# Mutating a minibinder against a Bacteroidota esterase

The starting design is a 75-residue minibinder that lays its first strand alongside a strand of its target, an esterase from Bacteroidota. All structures and binding effects described here are predicted by computation rather than measured in the laboratory.

Target sequence: MERVELNMPEKVLFTTRIPLRITDMNYSGHLGNDAVLSIAHEARIQFFSHFGFTEMNLGGTGIIMADAAIKFISEAFAHEVLDVTMSVDGFTRVGFSLFYHFRSQNRDVAIIRTNIVCFDYENRKVVSLPPHVKDMWI

Starting design: MYQIEIYKQVASEEELEEEVKEAIEYLKELKDDNIYTIYFFLNGEEKVTLYREGDKIEVTTFEDGKVEIKYIDVN

A model of the two together, with the target as the first chain:
């Protein structure tokens, strides 16, 4: 198993702001663990769109999420706005890692990593990361 | 101290066995006091969960509606 280090890479590629809603809270009144992944998914879609991609068309391929890791640092609450910073690292022949830094009111909330693999849905197989996509992020 | 959750998809029972063994060794080598939970999914179903707090790893296995729990010492 590869070591999981949940630290943000230095190069920031994208930022966005996502307001927290009451439906993002768990029963104890703070941001729920499942909501963290849901918000990361929203941020990922915005990130791809910013570069002219979708999850079904990343430079000519689809993608799948191979795994995810979350470091929970501090709590956040409804009516706060998350500042989400995104970076890319961990390039392989077939994929890359997306990193998400959640902050609110100058507090670190969470760091998330999702490992992404390029996938051909028609033929149901893993394919190479298109080099021009990698070149946009290095 | 942080809580760290890791979500892994595996493609087969053979890969599950291999990945779980590697993850146990990874958890044994940790030197921090963070709390780790590693979830393993096969075909969208949770099959194994590893939970490390302090000097023990709790291994939960899900099979045919049964839940089995065992403990592994880190030392």
């Amino acid at each position: 198993m590869e070591r999981v280090e949940l630290n943000m890479p230095e190069k920031v590629l994208f930022t966005t702001r996502i307001p927290l809603r009451i439906t993002d809270m768990n029963y104890s009144g703070h941001l729920g663990n499942d909501a963290v992944l849901s918000i990361a998914h929203e941020a990922r879609i915005q990130f791809f769109s910013h570069f002219g991609f979708t999850e079904m068309n990343l430079g000519g391929t689809g993608i799948i999420m191979a795994d995810a890791a979350i470091k929970f640092i501090s709590e956040a609450f409804a009516h706060e706005v998350l500042d989400v910073t995104m970076s890319v690292d961990g390039f392989t022949r077939v994929g890359f890692s997306l990193f998400y830094h959640f902050r609110s009111q100058n507090r670190d909330v969470a760091i998330i990593r999702t490992n992404i693999v390029c996938f051909d849905y028609e033929n149901r197989k893993v394919v190479s990361l298109p080099p021009h996509v990698k070149d946009m992020w290095i | 101290m942080y809580q760290i959750e890791i979500y892994k998809q595996v493609a087969s029972e053979e890969e599950l066995e291999e990945e779980v063994k590697e993850a146990i060794e990874y958890l044994k080598e940790l030197k921090d006091d963070n709390i780790y939970t590693i979830y393993f999914f096969l075909n969208g179903e949770e099959k194994v969960t590893l939970y490390r707090e302090g000097d023990k790893i709790e291994v939960t296995t899900f099979e045919d509606g049964k839940v089995e729990i065992k403990y592994i010492d880190v030392n």

Binder residues Gln3, Glu5 and Tyr7 form backbone hydrogen bonds with target Phe72, Ile70 and Ala68, respectively. Binder Tyr2 and Ile4 rest against target Lys71, while binder Ile6, Glu22, Tyr26 and Ile38 meet the target's N-terminal loop. Each candidate is made from, and compared with, the best design so far.

## I4V and A23G

I4V shortens a binder strand residue that touches target Lys71. A23G removes a methyl group in the first helix, where the binder grazes target Met1.

The candidate comes out behind in the prediction and is dropped. Val4 still reaches target Lys71, and binder Lys8 gains a salt bridge with target Asp67, but binder Ile6 loses target Met1. Reduced packing or glycine's tendency to destabilize helices could be responsible.

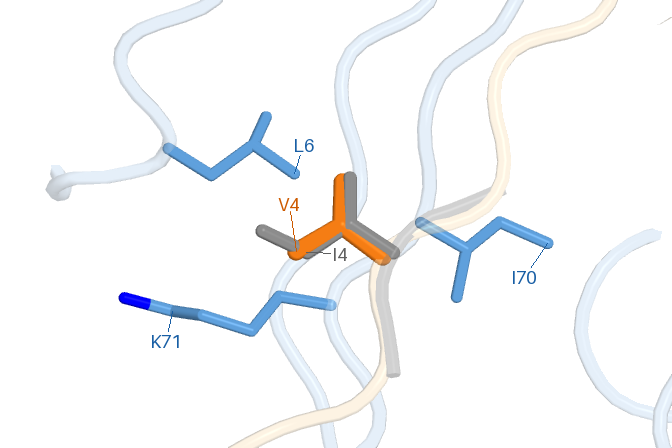
The I4V site beside target Leu6, Ile70 and Lys71, with the old side chain gray, the new one orange and target residues blue. Here and below, any dashes link polar atoms that lie close in one sampled model; a bond that most other predictions lack is treated as absent in the text.

## E22R and Y26R

Both mutations put arginine in the binder's first helix. Glu22 hydrogen-bonds to the backbone of target Met1; Tyr26 lies against target Met1 and Arg3 and bonds to the backbone of target Val4.

Predicted binding is about the same, so the starting design stays. Arg22 rests on target Met1, while Arg26 bonds to the backbone of target Glu2 and touches target Val4. Gains elsewhere, including a salt bridge from binder Lys8 to target Asp67, may offset packing lost by binder Ile6 and Tyr7.

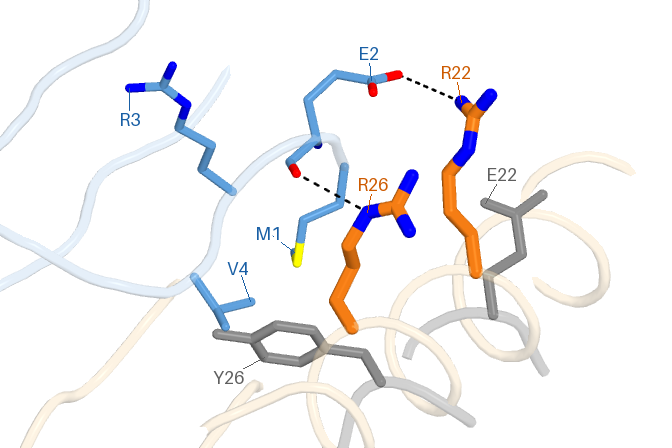
E22R and Y26R with target Met1, Glu2, Arg3 and Val4.

## Y2V and Y7I

Smaller, branched side chains replace binder Tyr2, which covers target Lys71 and Ile73, and binder Tyr7, which packs against target Leu37 and Ala68.

Predicted binding is weaker, and neither mutation is kept. Val2 no longer reaches target Ile73. Ile7 keeps its contacts with target Ala68 but loses target Leu37. The reach of an aromatic ring probably matters at one or both positions.

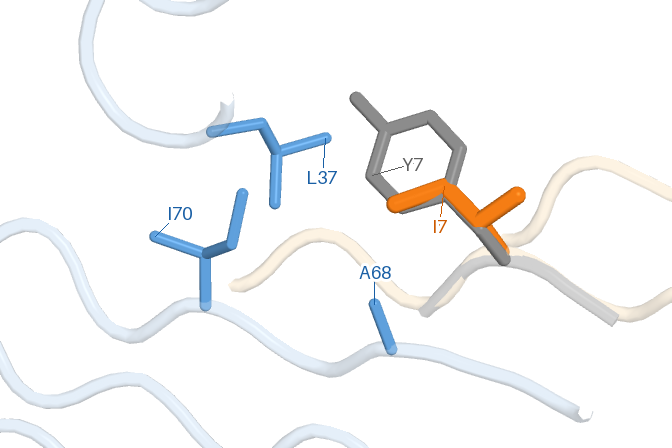
Y7I with target Leu37, Ala68 and Ile70.

## M1G and Q3R

The binder's own Met1 has no lasting contact with the target, and its Gln3 pairs through the backbone with target Phe72.

This candidate comes out ahead in the prediction and becomes the best design so far. Binder Arg3 preserves the pairing, packs against target Phe72 and hydrogen-bonds to target Asn33, while Gly1 stays free. Arginine's long stem and polar tip offer a plausible explanation, although the effects of the two mutations are not separated.

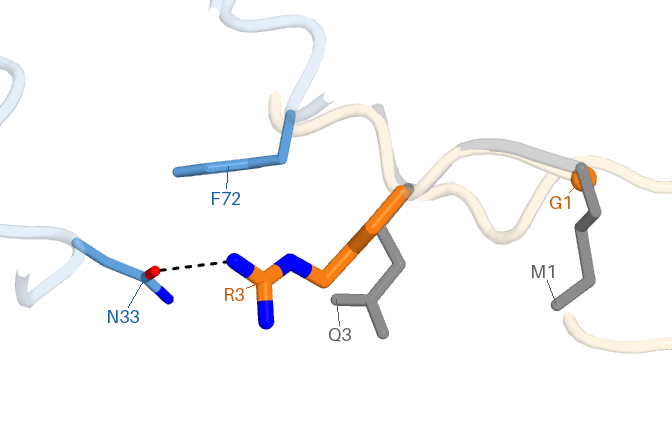
Q3R and M1G with target Asn33 and Phe72.

## E5P and Y7F

Binder Glu5 pairs with the backbone of target Ile70, hydrogen-bonds to target Asn33 and touches target Phe72. Binder Tyr7 pairs with target Ala68 and now nestles among target Leu37, Ala68 and Ile70.

The prediction puts this candidate far behind, and it is discarded. Pro5 has no stable contact, Phe7 only brushes target Asp67, and binder Arg3 loses its bond to target Asn33. Proline is the natural suspect, since it lacks the backbone NH used in strand pairing.

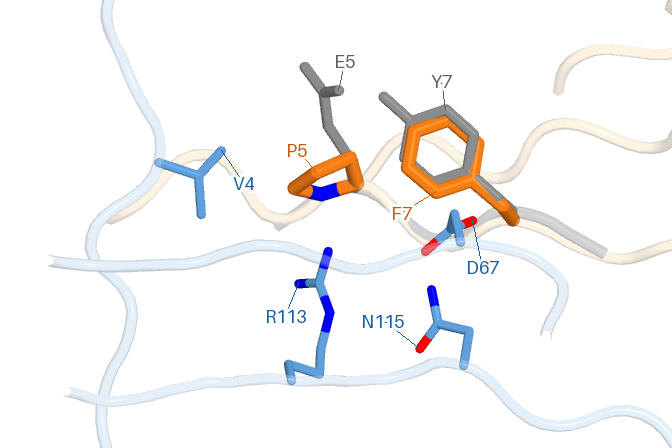
E5P and Y7F, with the old binder overlaid on the new pose, near target Val4, Asp67, Arg113 and Asn115.

## Y2E and I4E

Glutamate replaces binder Tyr2 and Ile4. Both lie against target Lys71, and Tyr2 also touches target Ile73.

Predicted binding is far weaker, and the mutations are dropped. The binder cannot be placed reliably, so no new contacts can be described. Despite its positive charge, target Lys71 may serve mainly as a packing surface, with a hydrocarbon stem that suits nonpolar partners.

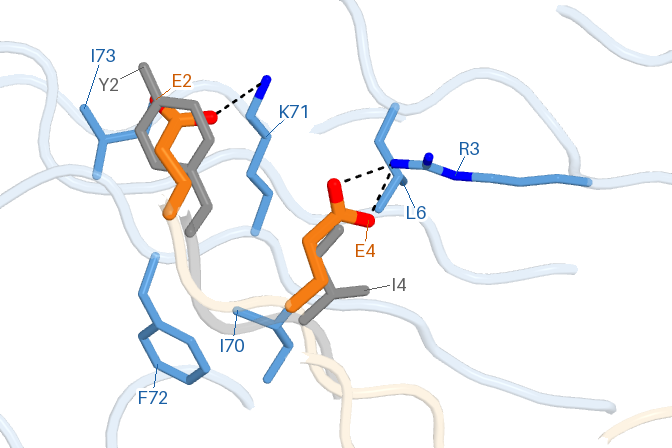
Y2E and I4E with target residues including Lys71, Phe72 and Ile73.

## Q9E and Y26L

Binder Gln9, in the first strand, skims target Met65 and Ala66. In the best design so far, binder Tyr26 leans on target Met1.

The candidate falls behind in the prediction and is set aside. Glu9 grazes target Ala66, and Leu26 retains target Met1. The salt bridge to target Asp67 appears again, but binder Arg3, Ile6 and Tyr7 lose contacts with target Asn33, Met1 and Leu37, respectively. These scattered losses may outweigh the gains.

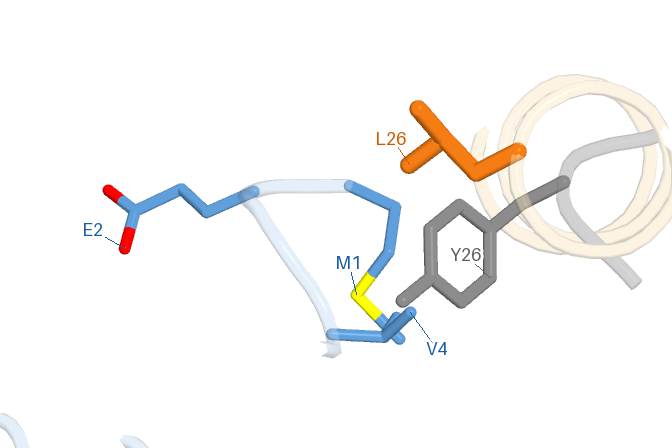
Y26L with target Met1, Glu2 and Val4.

## K8F and Y26W

Phenylalanine replaces binder Lys8, which lightly touches target Met1 and Asp67. Tryptophan replaces binder Tyr26, which sits against target Met1.

Predicted binding weakens, so neither is carried forward. The binder adopts a different pose, with Phe8 on target Phe72 and Trp26 against target Asn33 and Asp34, hydrogen-bonding to the latter. The bulky rings may favor another arrangement at the expense of the original fit.

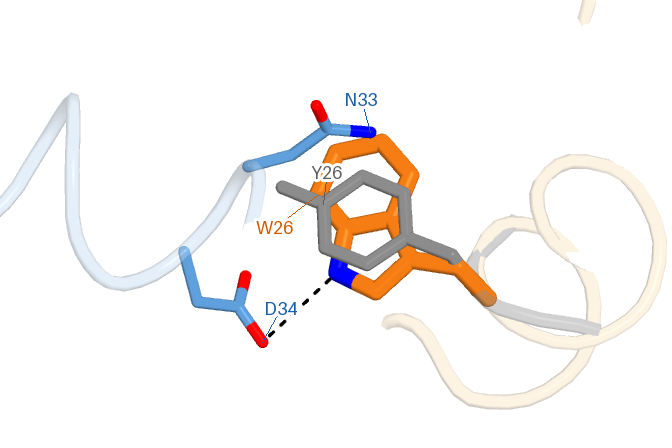
Y26W near target Asn33 and Asp34, with the old binder overlaid on the new pose.

## Y2A and K8R

Y2A removes the binder ring that spans target Lys71 and Ile73. K8R keeps a positive charge at a position in faint contact with target Met1 and Asp67.

In the prediction this pair comes out behind, and it is not kept. Arg8 packs against target Asp67 and forms a salt bridge with it, but Ala2 touches only target Lys71. The bridge apparently cannot make up for the lost packing.

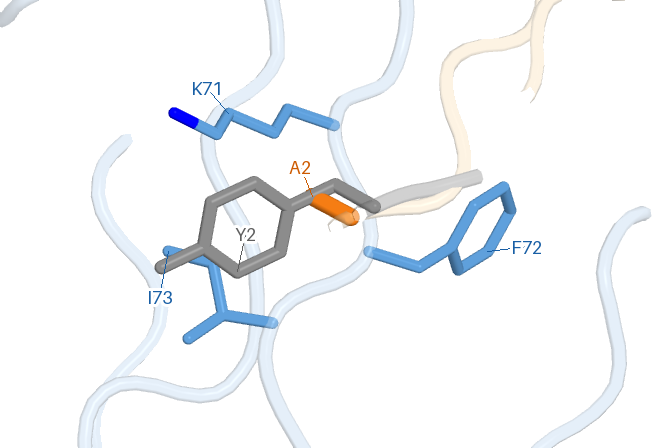
Y2A with target Lys71, Phe72 and Ile73.

## Q9N and Y51R

Q9N shortens the binder side chain that skims target Met65 and Ala66. Tyr51, in the binder's third strand, makes no persistent target contact.

The prediction is essentially unchanged, and the best design so far stands. Asn9 hydrogen-bonds to the backbone of target Met65 and pairs with target Ala66, while Arg51 remains off the interface. The new bonds may do little more than replace bonds to water.

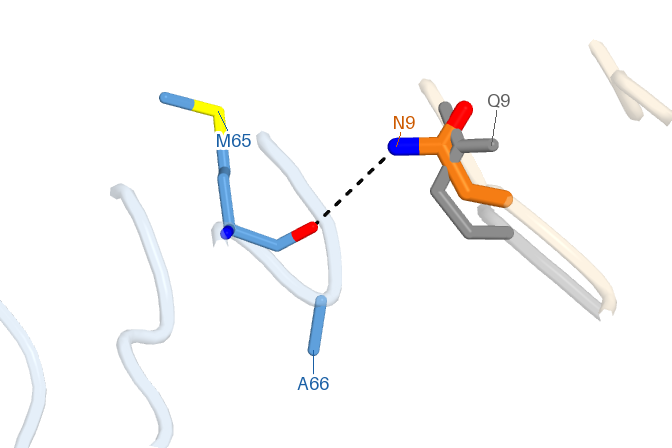
Q9N with target Met65 and Ala66.

## Y2W and K8N

Y2W enlarges the binder ring lying on target Lys71 and Ile73. K8N removes a charge that sits loosely beside target Met1 and Asp67.

Predicted binding is much weaker, and the candidate is dropped. Yet Trp2 touches the same target residues as tyrosine, and Asn8 still makes only glancing contacts. The contacts do not explain so large a loss.

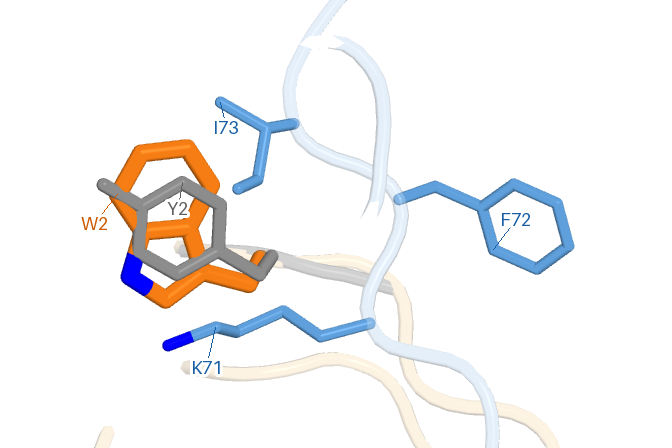
Y2W with target Lys71, Phe72 and Ile73.

## E5A and Q9M

E5A trims binder Glu5, which bonds to target Asn33, touches target Phe72 and pairs with target Ile70. Q9M places a nonpolar side chain where glutamine skims target Met65 and Ala66.

Predicted binding is stronger, making this the best design so far. Ala5 retains just the backbone pairing, Met9 extends the pairing to target Ala66, and binder Tyr7 now hydrogen-bonds to target Asn33. Longer pairing, or relief from partly burying a glutamate, could account for the gain; neither mutation is tested alone.

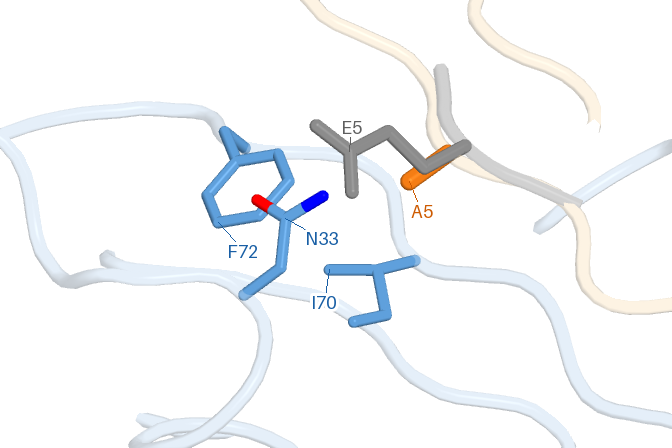
E5A with target Asn33, Ile70 and Phe72.

## Y2W and Y26I

Binder Tyr2 covers target Lys71 and Ile73. Binder Tyr26 now packs against target Met1 and Arg3 and bonds to the backbone of target Val4.

Replacing both leaves the candidate behind in the prediction, so the tyrosines stay. Trp2 keeps the same partners, but Ile26 retains only target Met1, and binder Tyr7 loses its bond to target Asn33. Reduced contact with the target's loop may contribute, as may tryptophan, which also appears in an earlier setback.

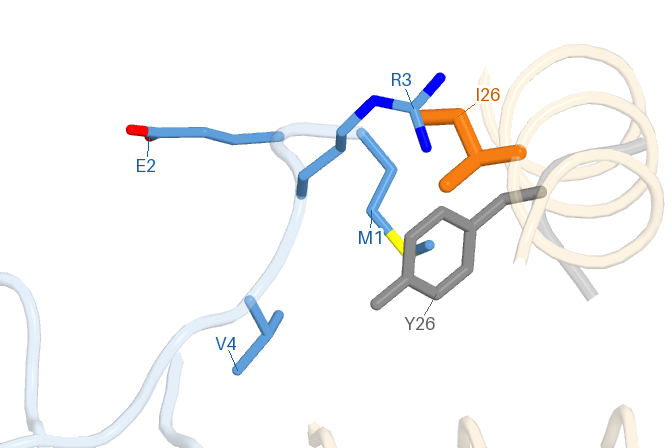
Y26I with target Met1, Glu2, Arg3 and Val4.

## E46L and E63K

Glu46 and Glu63 lie in the binder's third and fourth strands, and neither holds a contact with the target.

The candidate comes out about level in the prediction and is not adopted. Leu46 and Lys63 also stay clear of the interface, which probably explains why the shift in charge matters so little.

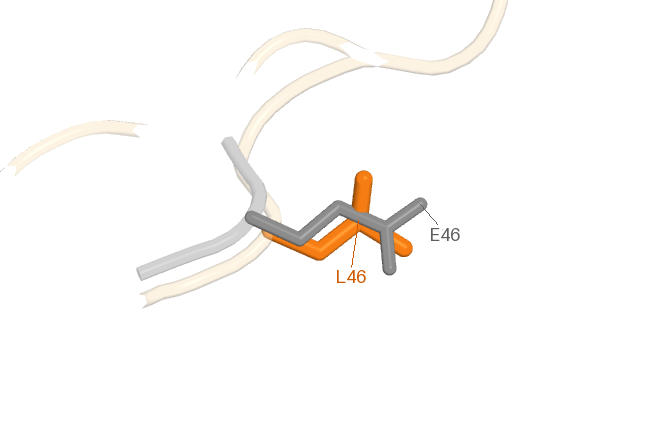
E46L, with no target residue near enough to draw.

## Y2I and A5W

Isoleucine replaces binder Tyr2 over target Lys71 and Ile73. Tryptophan replaces binder Ala5, which simply pairs with the backbone of target Ile70.

This candidate lands far behind in the prediction and is discarded. Trp5 keeps the pairing and adds packing against target Asn33 and Phe72. However, Ile2 loses target Ile73, binder Ile4 loses target Lys71, and binder Tyr7 loses its contacts with target Asn33 and Ile70. Crowding at position 5 may compound the missing ring at position 2.

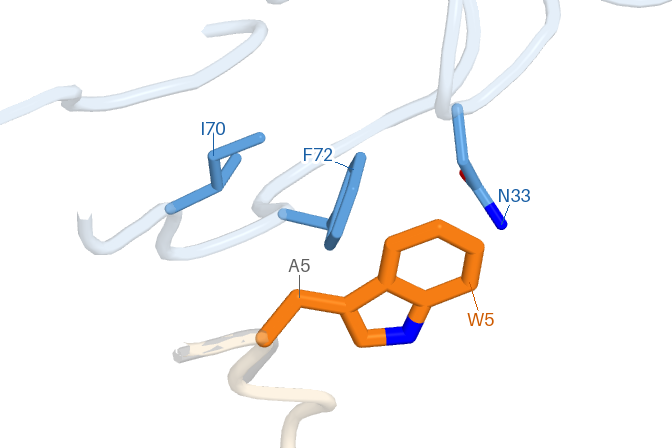
A5W with target Asn33, Ile70 and Phe72.

## A5E and E46V

A5E restores glutamate at the binder position paired with target Ile70. E46V changes a third-strand residue that lies off the interface.

Predicted binding is far weaker, and both are dropped. The pose shifts: Glu5 makes backbone bonds with target Ala68 and Ile70 and rests on target Ala69, while binder Tyr7 loses its bond to target Asn33. Earlier designs accommodate Glu5, so its cost may depend on context, such as binder Met9. An effect of Val46 cannot be excluded.

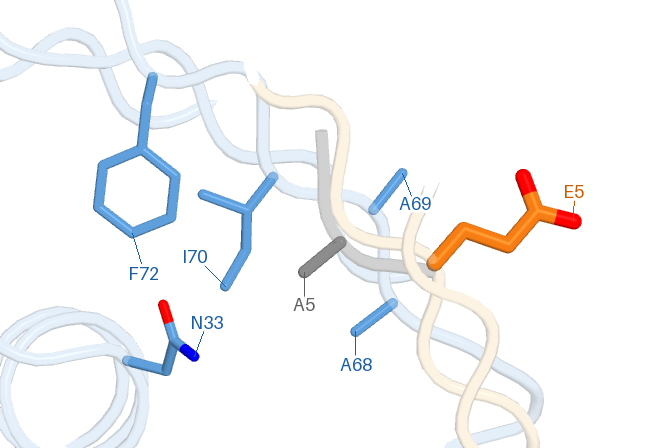
A5E with target Asn33, Ala68, Ala69, Ile70 and Phe72.

## R3I and Y7F

Binder Arg3 pairs with and packs against target Phe72. Binder Tyr7 pairs with target Ala68, lies among target Leu37, Ala68 and Ile70, and hydrogen-bonds to target Asn33.

Predicted binding hardly changes, and the best design so far is retained. Ile3 reproduces arginine's contacts, while Phe7 keeps tyrosine's pairing and packing and rests against target Asn33 without the hydrogen bond. The hydroxyl seems dispensable here, which strengthens the suspicion against proline in the earlier E5P and Y7F candidate.

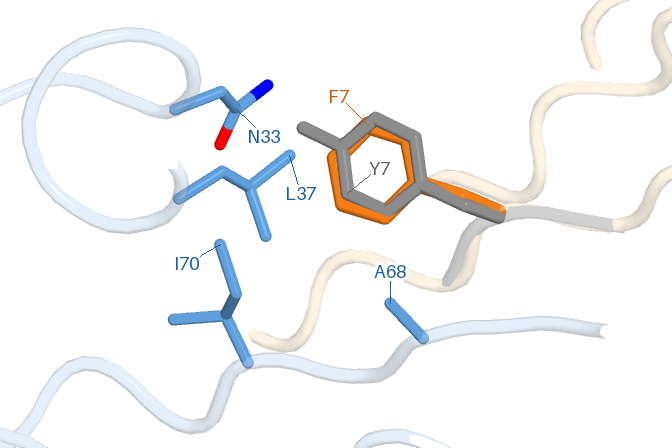
Y7F with target Asn33, Leu37, Ala68 and Ile70.

## The design with M1G, Q3R, E5A and Q9M

The best design overall carries these four mutations. It comes out ahead of the starting design in the prediction, and its interface is modelled with confidence.

Final design: GYRIAIYKMVASEEELEEEVKEAIEYLKELKDDNIYTIYFFLNGEEKVTLYREGDKIEVTTFEDGKVEIKYIDVN

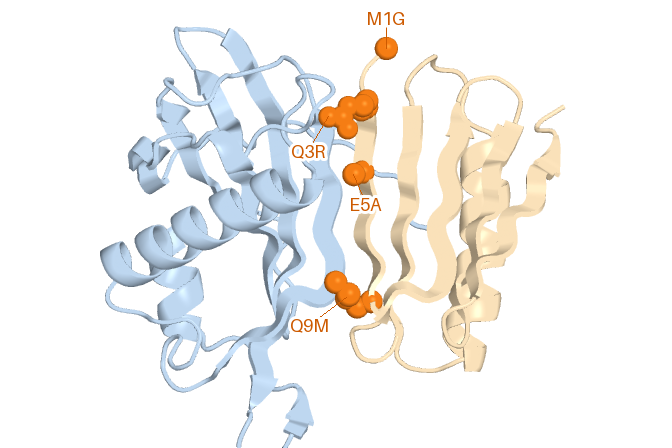
The final complex, with the target pale blue, the binder pale orange and side chains that differ from the start as orange spheres.

## What this target wants from a binder

The predictions favor a binder strand whose positions 3, 5, 7 and 9 pair with the backbones of target Phe72, Ile70, Ala68 and Ala66. Position 3 suits a side chain that can pack against target Phe72, such as arginine or isoleucine. A small alanine at position 5 does best in company with methionine at position 9. Position 7 suits tyrosine or phenylalanine, whose rings can reach target Leu37. Target Asn33 accepts varied partners, and in the final design it bonds to binder Tyr7 and Tyr39 rather than binder Arg3.

Around this pairing, the predictions favor binder Tyr2 over target Lys71 and Ile73, with nonpolar Ile4 alongside. Every candidate replacing Tyr2 falls behind, although each carries a second mutation. Binder Ile6, Glu22, Tyr26 and Ile38 hold the target's N-terminal loop through packing and hydrogen bonds to its backbone. Arginines at positions 22 and 26 are tolerated together, whereas candidates with leucine, isoleucine or tryptophan at position 26 fare worse.

The predictions argue against proline in the pairing strand, glutamates at positions 2 and 4 together, and probably great bulk or a restored charge at position 5. They favor preserving the pairing and its surrounding packing over gaining a salt bridge or hydrogen bond at their expense.